# Designing an antibody Fv against an actinomycete response regulator

The site on this target, a response regulator transcription factor from Actinomycetes, poses a problem of mixed chemistry. Its helices and loops set arginines and a lysine among acidic, hydroxyl-bearing and nonpolar side chains. A binder has to cover this surface while compensating the polar groups it shields from water.

Target sequence: MTERLMDLVSTGRATASPDPRLDRLSEREVEVLTRVGLGETNDEIASALHLSPATARTYVSRILAKLSARDRPELVVIAHRSGLVR

Starting Fv: VH: EVQLQQSGPGLVKPSQTLSLTCAISGDSVSIGSSEWNWIRQSPSRGLEWLGRTYPYSERRNDYAVSVKSRITINPDTSKNQFSLQLNSVTPEDTAVYYCAREPLGGRNKNTLSDMDVWGQGTMVTVSS VL: QAVVTQPASVSGSPGQSITISCTGTSSDFENYDYISWYQQHPGKAPKLIIYEVSNRPSGISYRFSGSKSGNTASLTISGLQAEDEANYYCSSDAGEISFGGGTKVTVL

Backbone model:
């Protein structure tokens, strides 16, 4: 009984999917958030997306605001829990 | 429908504080997912963004470097409004002042935007 | 601080298409998405017509379209009408919002 309930909760959570706040993000912002979740720095994100480091910081700042996140570690948690990264 | 109604004096003496208020209907200054901006417009400088507030989080307000030492933007949850205070004004602060809503984006493009709702504007003259 | 420039004026006849340019001074402008366009009639507040380069808010006519190529964003107004006569401003948001100097559109 308890073990089957825990399985249903786990399965439901795995299929219940991403954080609803991600609907606030543009396609580019989701790409940036995904890279934040992979542990990339602003310089690495900038290089990967062909942006300046200042522009990458602006994207991260906007994502923080849109998700009401306090800091970068919270973005990493959101990216993992929402399924943007493994 | 979201509407912004501005109020405040149109004449301010040099060295005093300019104070304006923007009342919000159809949205919440604190509970919603919108950011709240002040902008001004003059013939000599055109449109100039002054700052924005983030009343729903601990994130500090962003202010334009040109006014950062003199500006404060405050939400007032009880009155569902936000204010602009600009200290130590000079005649160069003479402008039409606007408040504007900036809704946070999402997959629904009709709610993702820049400054989509603006107040009517308040002409403020700084002179003795 | 991103600086953008616009032509001072553009004119066209009813029914024509016109294009207003917004040129960035930064080399990374090509990959930058936080570009918006505002329409302002005399005595009125600015009205958002395009955000994030090419998106129209609800209620904005499909005659207005936005694009960006290289270091220049463009606003195109097709089927020009008398009510399109106004000032048009581009903006960029890089932490601070910067506005272009505006373009006066005259309908001949």
């Amino acid at each position: 009984m308890t073990e089957r309930l825990m399985d249903l909760v786990s399965t439901g959570r795995a299929t219940a999917s991403p954080d609803p706040r991600l609907d606030r993000l543009s396609e580019r912002e989701v790409e940036v958030l995904t890279r934040v979740g992979l542990g990339e720095t602003n310089d690495e994100i900038a290089s990967a997306l062909h942006l300046s480091p200042a522009t990458a910081r602006t994207y991260v700042s906007r994502i923080l605001a849109k998700l009401s996140a306090r800091d970068r570690p919270e973005l990493v948690v959101i990216a993992h829990r929402s399924g943007l990264v493994r | 429908e979201v509407q912004l109604q501005q109020s405040g004096p149109g004449l301010v003496k040099p060295s005093q504080t300019l104070s304006l208020t923007c009342a919000i209907s159809g949205d919440s200054v604190s509970i919603g997912s919108s950011e709240w901006n002040w902008i001004r417009q003059s013939p000599s400088r055109g449109l100039e963004w002054l700052g924005r507030t983030y009343p729903y989080s601990e994130r500090r307000n962003d202010y334009a470097v040109s006014v950062k030492s003199r500006i404060t933007i405050n939400p007032d949850t009880s009155k569902n409004q936000f204010s602009l205070q600009l200290n130590s004004v000079t005649p160069e602060d003479t402008a039409v002042y606007y408040c504007a809503r900036e809704p946070l984006g999402g997959r629904n493009k009709n709610t993702l935007s820049d400054m989509d709702v603006w107040g009517q504007g308040t002409m403020v003259t700084v002179s003795s | 601080q991103a600086v953008v420039t616009q032509p001072a004026s553009v004119s066209g006849s009813p029914g024509q298409s016109i294009t207003i340019s917004c040129t960035g001074t930064s080399s990374d402008f090509e990959n930058y998405d936080y570009i918006s366009w505002y329409q302002q009639h005399p005595g009125k507040a600015p009205k958002l017509i395009i955000y994030e380069v090419s998106n129209r808010p609800s209620g904005i006519s499909y005659r207005f379209s936005g694009s960006k190529s290289g270091n220049t964003a463009s606003l195109t107004i097709s089927g020009l009408q008398a009510e399109d006569e106004a000032n048009y401003y581009c903006s960029s948001d890089a932490g601070e919002i910067s506005f272009g100097g505006g373009t006066k559109v005259t309908v001949l």

All structures and binding effects here are predictions and may be mistaken. Numbering runs sequentially along each chain, without an antibody scheme. Each design is built on and compared with the reference, the best design so far, which is initially the starting Fv.

## Design 1: heavy-chain G105E, light-chain N31K

Heavy-chain Gly105 has no steady target contact. Light-chain Asn31 hydrogen-bonds through its backbone to target Arg28, and also to the backbone of target His50. The pair likely makes the Fv a looser binder and is dropped. No reliable pose emerges, so the cause is unclear, though lysine may be a poor substitute for a short amide near an arginine.

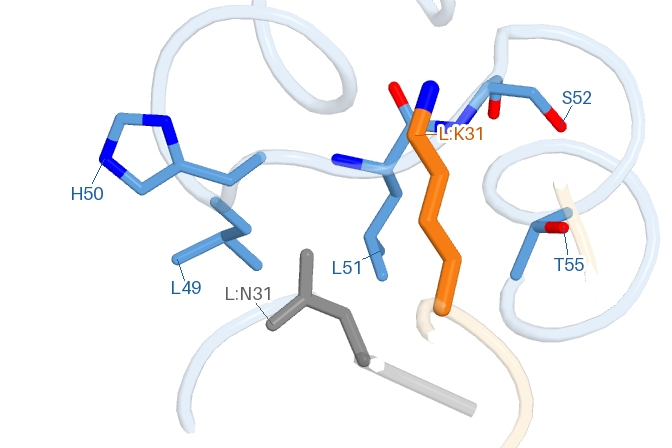
Light-chain N31K, laid onto the earlier pose near target His50, Leu51 and Ser52, with the old side chain gray, the new one orange and the target blue. Each close-up shows one of several predicted models, with close polar atoms joined by dashes; the text counts only contacts that most of the models share.

## Design 2: heavy-chain L104H, light-chain G95Y

Heavy-chain Leu104 rests against target Ala65, and light-chain Gly95 grazes target Thr58. For binding, the pair is predicted to be neutral. The pose shifts: His104 meets target Lys66, while Tyr95 only skims the surface. Contacts gained elsewhere may be offset by light-chain Asp33 losing its hold on target Tyr59.

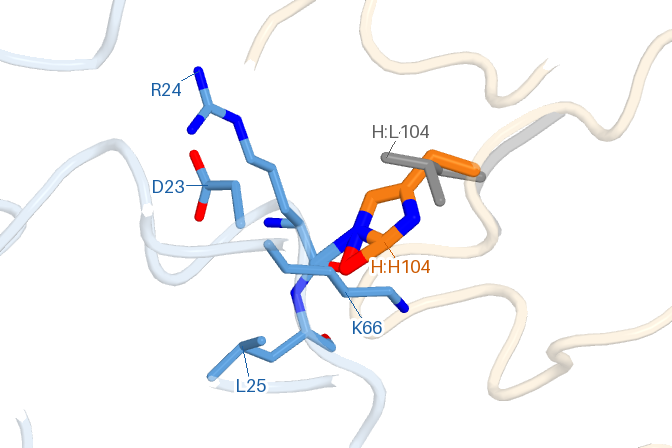
Heavy-chain L104H near target Arg24 and Lys66.

## Design 3: heavy-chain G105Y, light-chain D33W

Heavy-chain Gly105 is free of steady contacts, whereas light-chain Asp33 hydrogen-bonds to and lies against target Tyr59. These substitutions are neutral with respect to predicted affinity. In a shifted pose, Tyr105 makes only glancing contact and Trp33 covers target Arg28, Glu29, Val32 and Tyr59. The extra packing may merely repay the lost side-chain hydrogen bond.

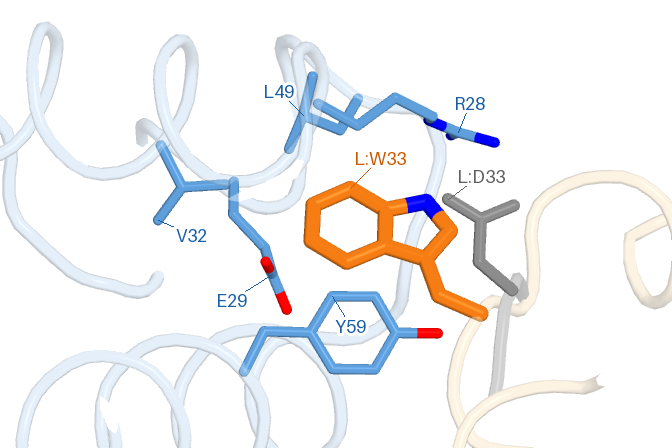
Light-chain D33W among target Arg28, Glu29, Val32 and Tyr59.

## Design 4: heavy-chain R107P

Heavy-chain Arg107, in CDR-H3, brushes target Arg24. The computed binding verdict on R107P is neutral. Proline makes no steady contact, and the arginine probably had little to contribute.

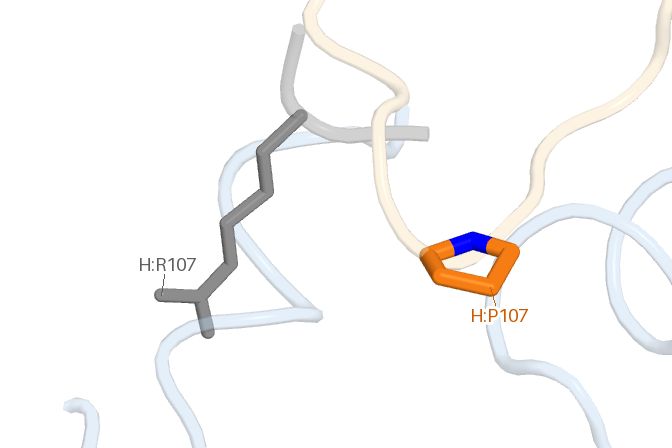
Heavy-chain R107P, with no target residue close enough to draw.

## Design 5: heavy-chain R59G, L104I

Heavy-chain Arg59 hydrogen-bonds to target Ser61, and heavy-chain Leu104 sits on target Ala65. When both edits enter the reference, predicted binding holds steady. Ile104 preserves the nonpolar contact, while Gly59 gives up the hydrogen bond, which appears dispensable in this combination.

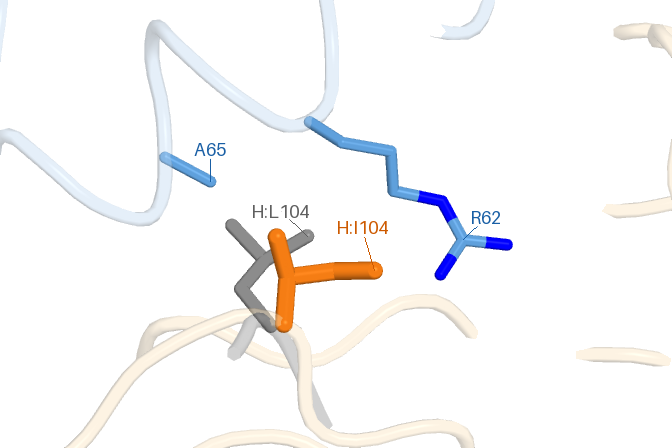
Heavy-chain L104I beside target Arg62 and Ala65.

## Design 6: heavy-chain L104Y, light-chain D28Y

Heavy-chain Leu104 contacts target Ala65, and light-chain Asp28 just reaches target Ser52. The modelled result is parity with the reference. Tyr104 spans target Arg62 and Ala65, and Tyr28 lies along target His50, Leu51 and Ser52. The contacts do not explain why this added coverage brings no gain.

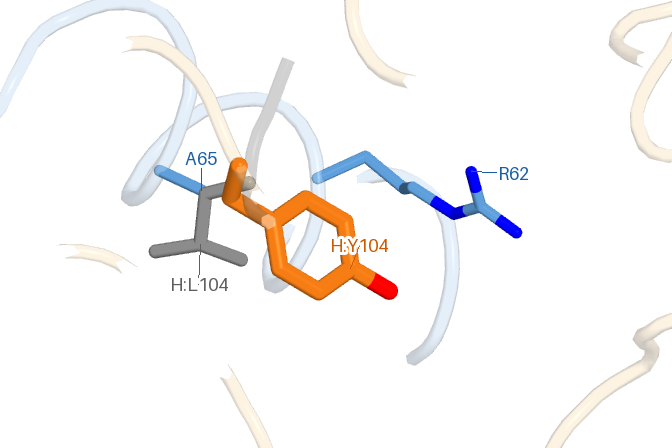
Heavy-chain L104Y beside target Arg62 and Ala65.

## Design 7: light-chain Y32H, A94L

Light-chain Tyr32 leans on target Thr55, and light-chain Ala94 grazes target Thr58. The pair likely makes the Fv a tighter binder, and this design becomes the reference. His32 touches target Thr55 and Tyr59, Leu94 also meets Thr55, and heavy-chain Asp114 gains a salt bridge to target Arg62. A smaller ring and a larger aliphatic group may fit this helix better, but their contributions cannot be separated.

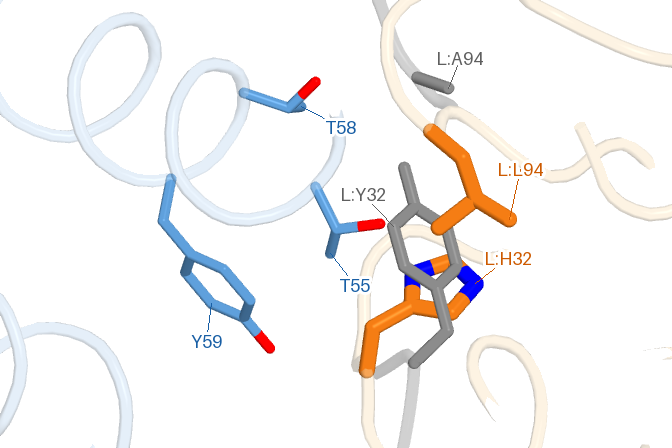
Light-chain Y32H and A94L against target Thr55, Thr58 and Tyr59.

## Design 8: heavy-chain S57Y

Heavy-chain Ser57, in CDR-H2, has a marginal contact with target Arg70. As far as predicted binding goes, S57Y is neutral and is not kept. The ring settles on target Leu64, but the heavy-chain Asp114 salt bridge and a light-chain Asp33 hydrogen bond disappear, perhaps cancelling the benefit.

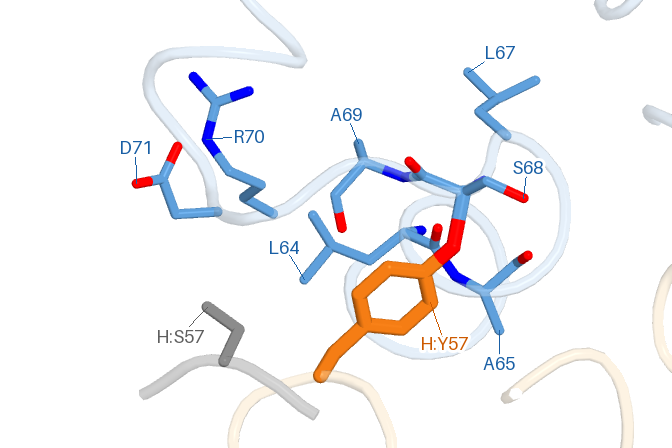
Heavy-chain S57Y near target Leu64, Arg70 and Asp71.

## Design 9: heavy-chain R107P

In the current reference, heavy-chain Arg107 has no steady target contact. The substitution is expected to leave affinity about the same. Proline also stays clear of the target. The bridge from heavy-chain Asp114 to target Arg62 is lost, suggesting that it carries little weight.

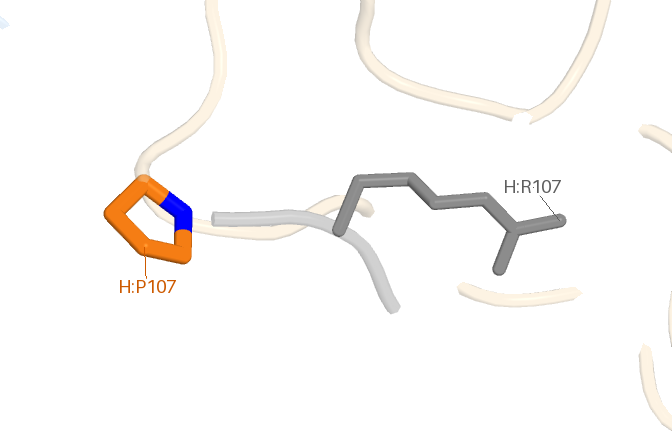
Heavy-chain R107P, with no target residue within drawing range.

## Design 10: light-chain N31Y, D33P

Light-chain Asn31 hydrogen-bonds to target Arg28 and His50, and light-chain Asp33 to target Tyr59. The predicted verdict is unfavorable. Tyr31 rests on target Leu51 and bonds through its backbone to Tyr59, while Pro33 only presses against Tyr59. Thinning the hydrogen-bond network of CDR-L1 is a plausible cause, though either edit could be responsible.

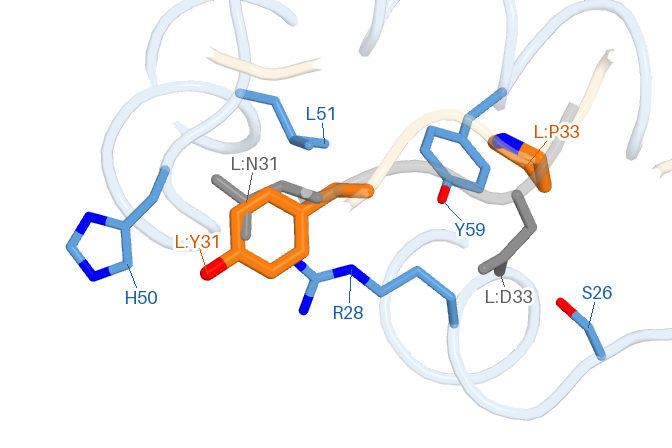
Light-chain N31Y and D33P near target Arg28, His50, Leu51 and Tyr59.

## Design 11: light-chain D28T

Light-chain Asp28 now hydrogen-bonds to target Ser52 and Thr55. When D28T is introduced, predicted binding declines sharply. There is no trustworthy pose to inspect. A short, branched threonine may neither reproduce those bonds nor reach far enough to pack in their place.

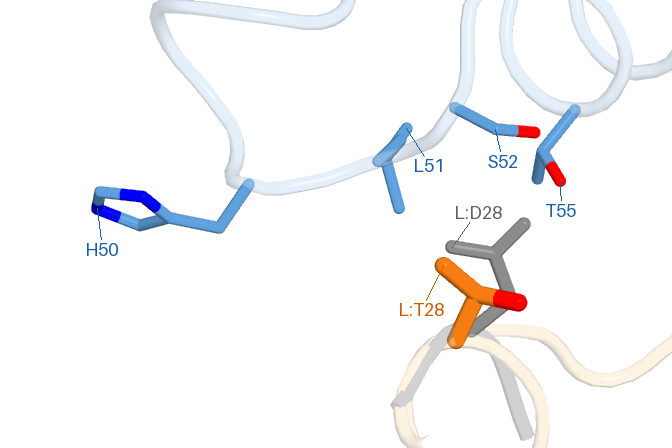
Light-chain D28T near target Leu51, Ser52 and Thr55.

## Design 12: heavy-chain E102L

Heavy-chain Glu102, in CDR-H3, forms a salt bridge with target Arg62. The computed result for E102L is a large gain, making this the new reference. Leucine hardly touches Arg62, but heavy-chain Glu35 now bridges to it, and heavy-chain Tyr56 meets target Ala65. Several carboxylates surround this arginine, so removing one may relieve charge crowding and let a better-placed partner take over.

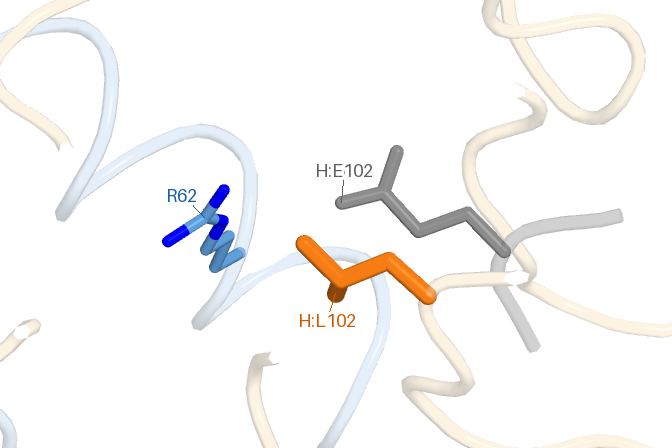
Heavy-chain E102L beside target Arg62.

## Design 13: heavy-chain E35D

Heavy-chain Glu35, in CDR-H1, holds that new salt bridge to target Arg62. E35D likely makes the Fv a much looser binder. Aspartate has no steady target contact. It keeps the charge but is a methylene shorter, which suggests that reach is critical here.

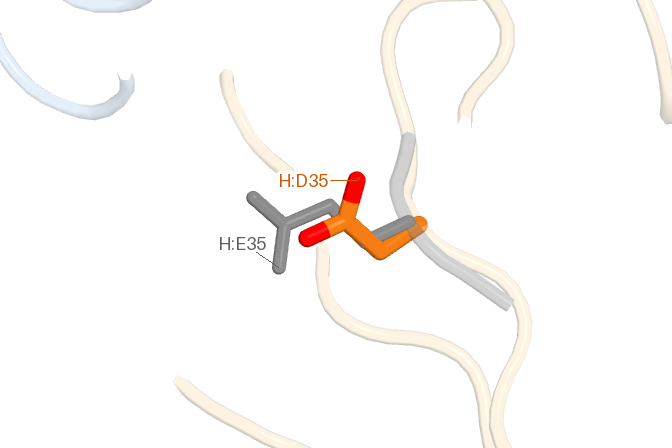
Heavy-chain E35D, with no target residue near enough to show.

## Design 14: light-chain Y34N

Light-chain Tyr34 hydrogen-bonds to target Glu29 and nestles among Glu29, Thr58, Tyr59 and Arg62. For predicted binding, Y34N is strongly detrimental. Asparagine only brushes target Tyr59, and the pose shifts. The small amide apparently cannot replace a ring that fills this space while delivering a hydroxyl to the glutamate.

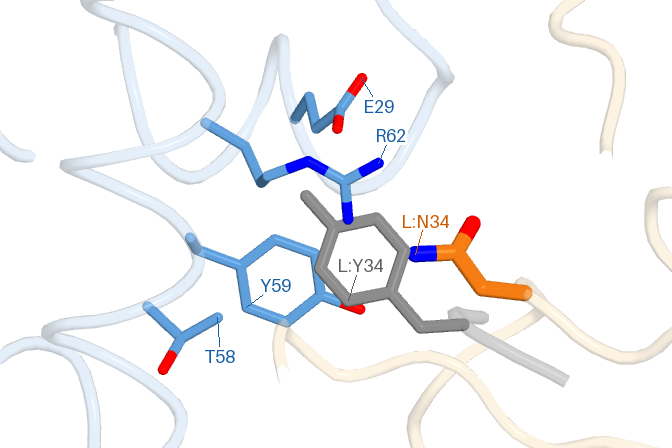
Light-chain Y34N among target Glu29, Thr58, Tyr59 and Arg62.

## Design 15: heavy-chain S57Y

Heavy-chain Ser57 has no steady contact in this reference. The S57Y substitution enhances predicted affinity and is carried forward. Tyrosine makes no steady contact either, so the effect may be indirect: heavy-chain Arg60 takes over the hydrogen bond to target Ser61 from heavy-chain Arg59, which no longer crowds target Arg57. The same edit is neutral in design 8, so its value seems to depend on the background.

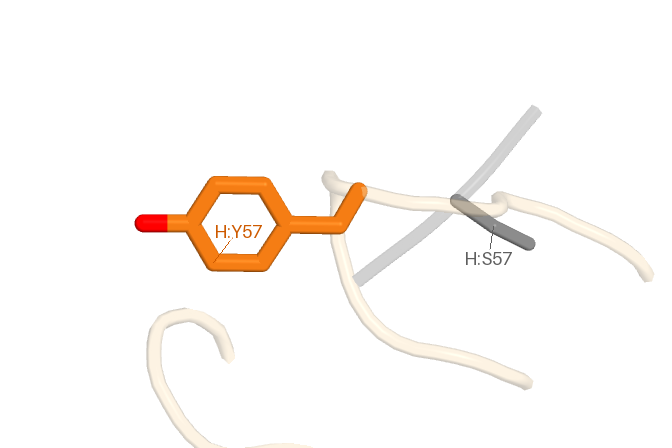
Heavy-chain S57Y, with no target residue close enough to draw.

## Design 16: light-chain H32S

Light-chain His32 lies against target Tyr59. The modelled binding verdict on H32S is unfavorable. Serine scarcely reaches the tyrosine, and heavy-chain Leu104 loses contact with target Arg62 and Lys66. A ring at this position probably helps to seat the Fv.

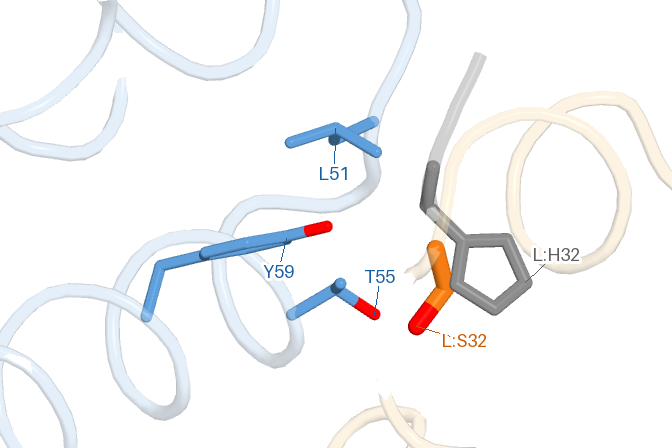
Light-chain H32S near target Leu51, Thr55 and Tyr59.

## Design 17: heavy-chain K109R, light-chain D28H

Heavy-chain Lys109 forms a salt bridge with target Asp23. Light-chain Asp28 rests on target Leu51 and Ser52 and hydrogen-bonds to Ser52 and Thr55. With both edits, predicted binding improves, and both are kept. Arg109 has no steady contact, while His28 retains the packing without the hydrogen bonds. Heavy-chain Tyr57 now meets target Asp71, and light-chain Asp33 meets target Arg28. These contacts may outweigh the lost polar bonds, but neither edit can be credited alone.

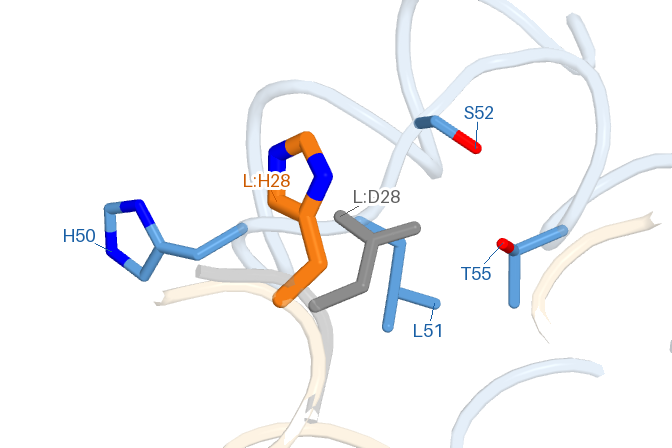
Light-chain D28H near target His50, Leu51, Ser52 and Thr55.

## The best design

Design 17 is the overall best, with a confidently modelled interface and far better predicted binding than the start. It carries heavy-chain S57Y, E102L and K109R, and light-chain D28H, Y32H and A94L.

Final Fv: VH: EVQLQQSGPGLVKPSQTLSLTCAISGDSVSIGSSEWNWIRQSPSRGLEWLGRTYPYYERRNDYAVSVKSRITINPDTSKNQFSLQLNSVTPEDTAVYYCARLPLGGRNRNTLSDMDVWGQGTMVTVSS VL: QAVVTQPASVSGSPGQSITISCTGTSSHFENHDYISWYQQHPGKAPKLIIYEVSNRPSGISYRFSGSKSGNTASLTISGLQAEDEANYYCSSDLGEISFGGGTKVTVL

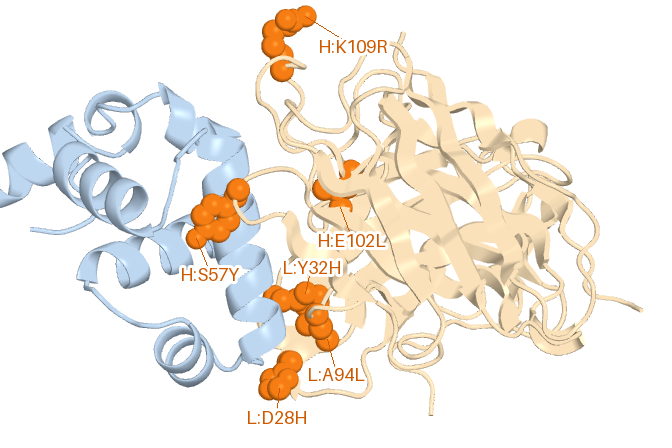
The final complex, with the target pale blue, the binder pale orange and the changed side chains as orange spheres.

## What the target wants

The predictions favor well-placed acids around target Arg62: a full-length glutamate at heavy-chain 35, alongside light-chain Asp93, with leucine rather than another acid at heavy-chain 102. At target Tyr59 they favor rings, namely light-chain His32 and Tyr34, whose hydroxyl also reaches target Glu29. Light-chain Asn31 and Asp33 supply nearby hydrogen bonds, and Leu94 is favored in combination with His32.

Toward the edges, the final model uses heavy-chain Tyr56 and Tyr57 to cover target Leu64, and light-chain His28 to cover target Leu51 and Ser52. Heavy-chain 104 tolerates several bulky side chains in the pairs tried, and heavy-chain 107 matters little.

The predictions argue against shortening heavy-chain Glu35, swapping light-chain His32 or Tyr34 for small polar residues, and placing threonine at light-chain 28. Both designs that replace light-chain Asn31 also fare worse, although each carries a second edit.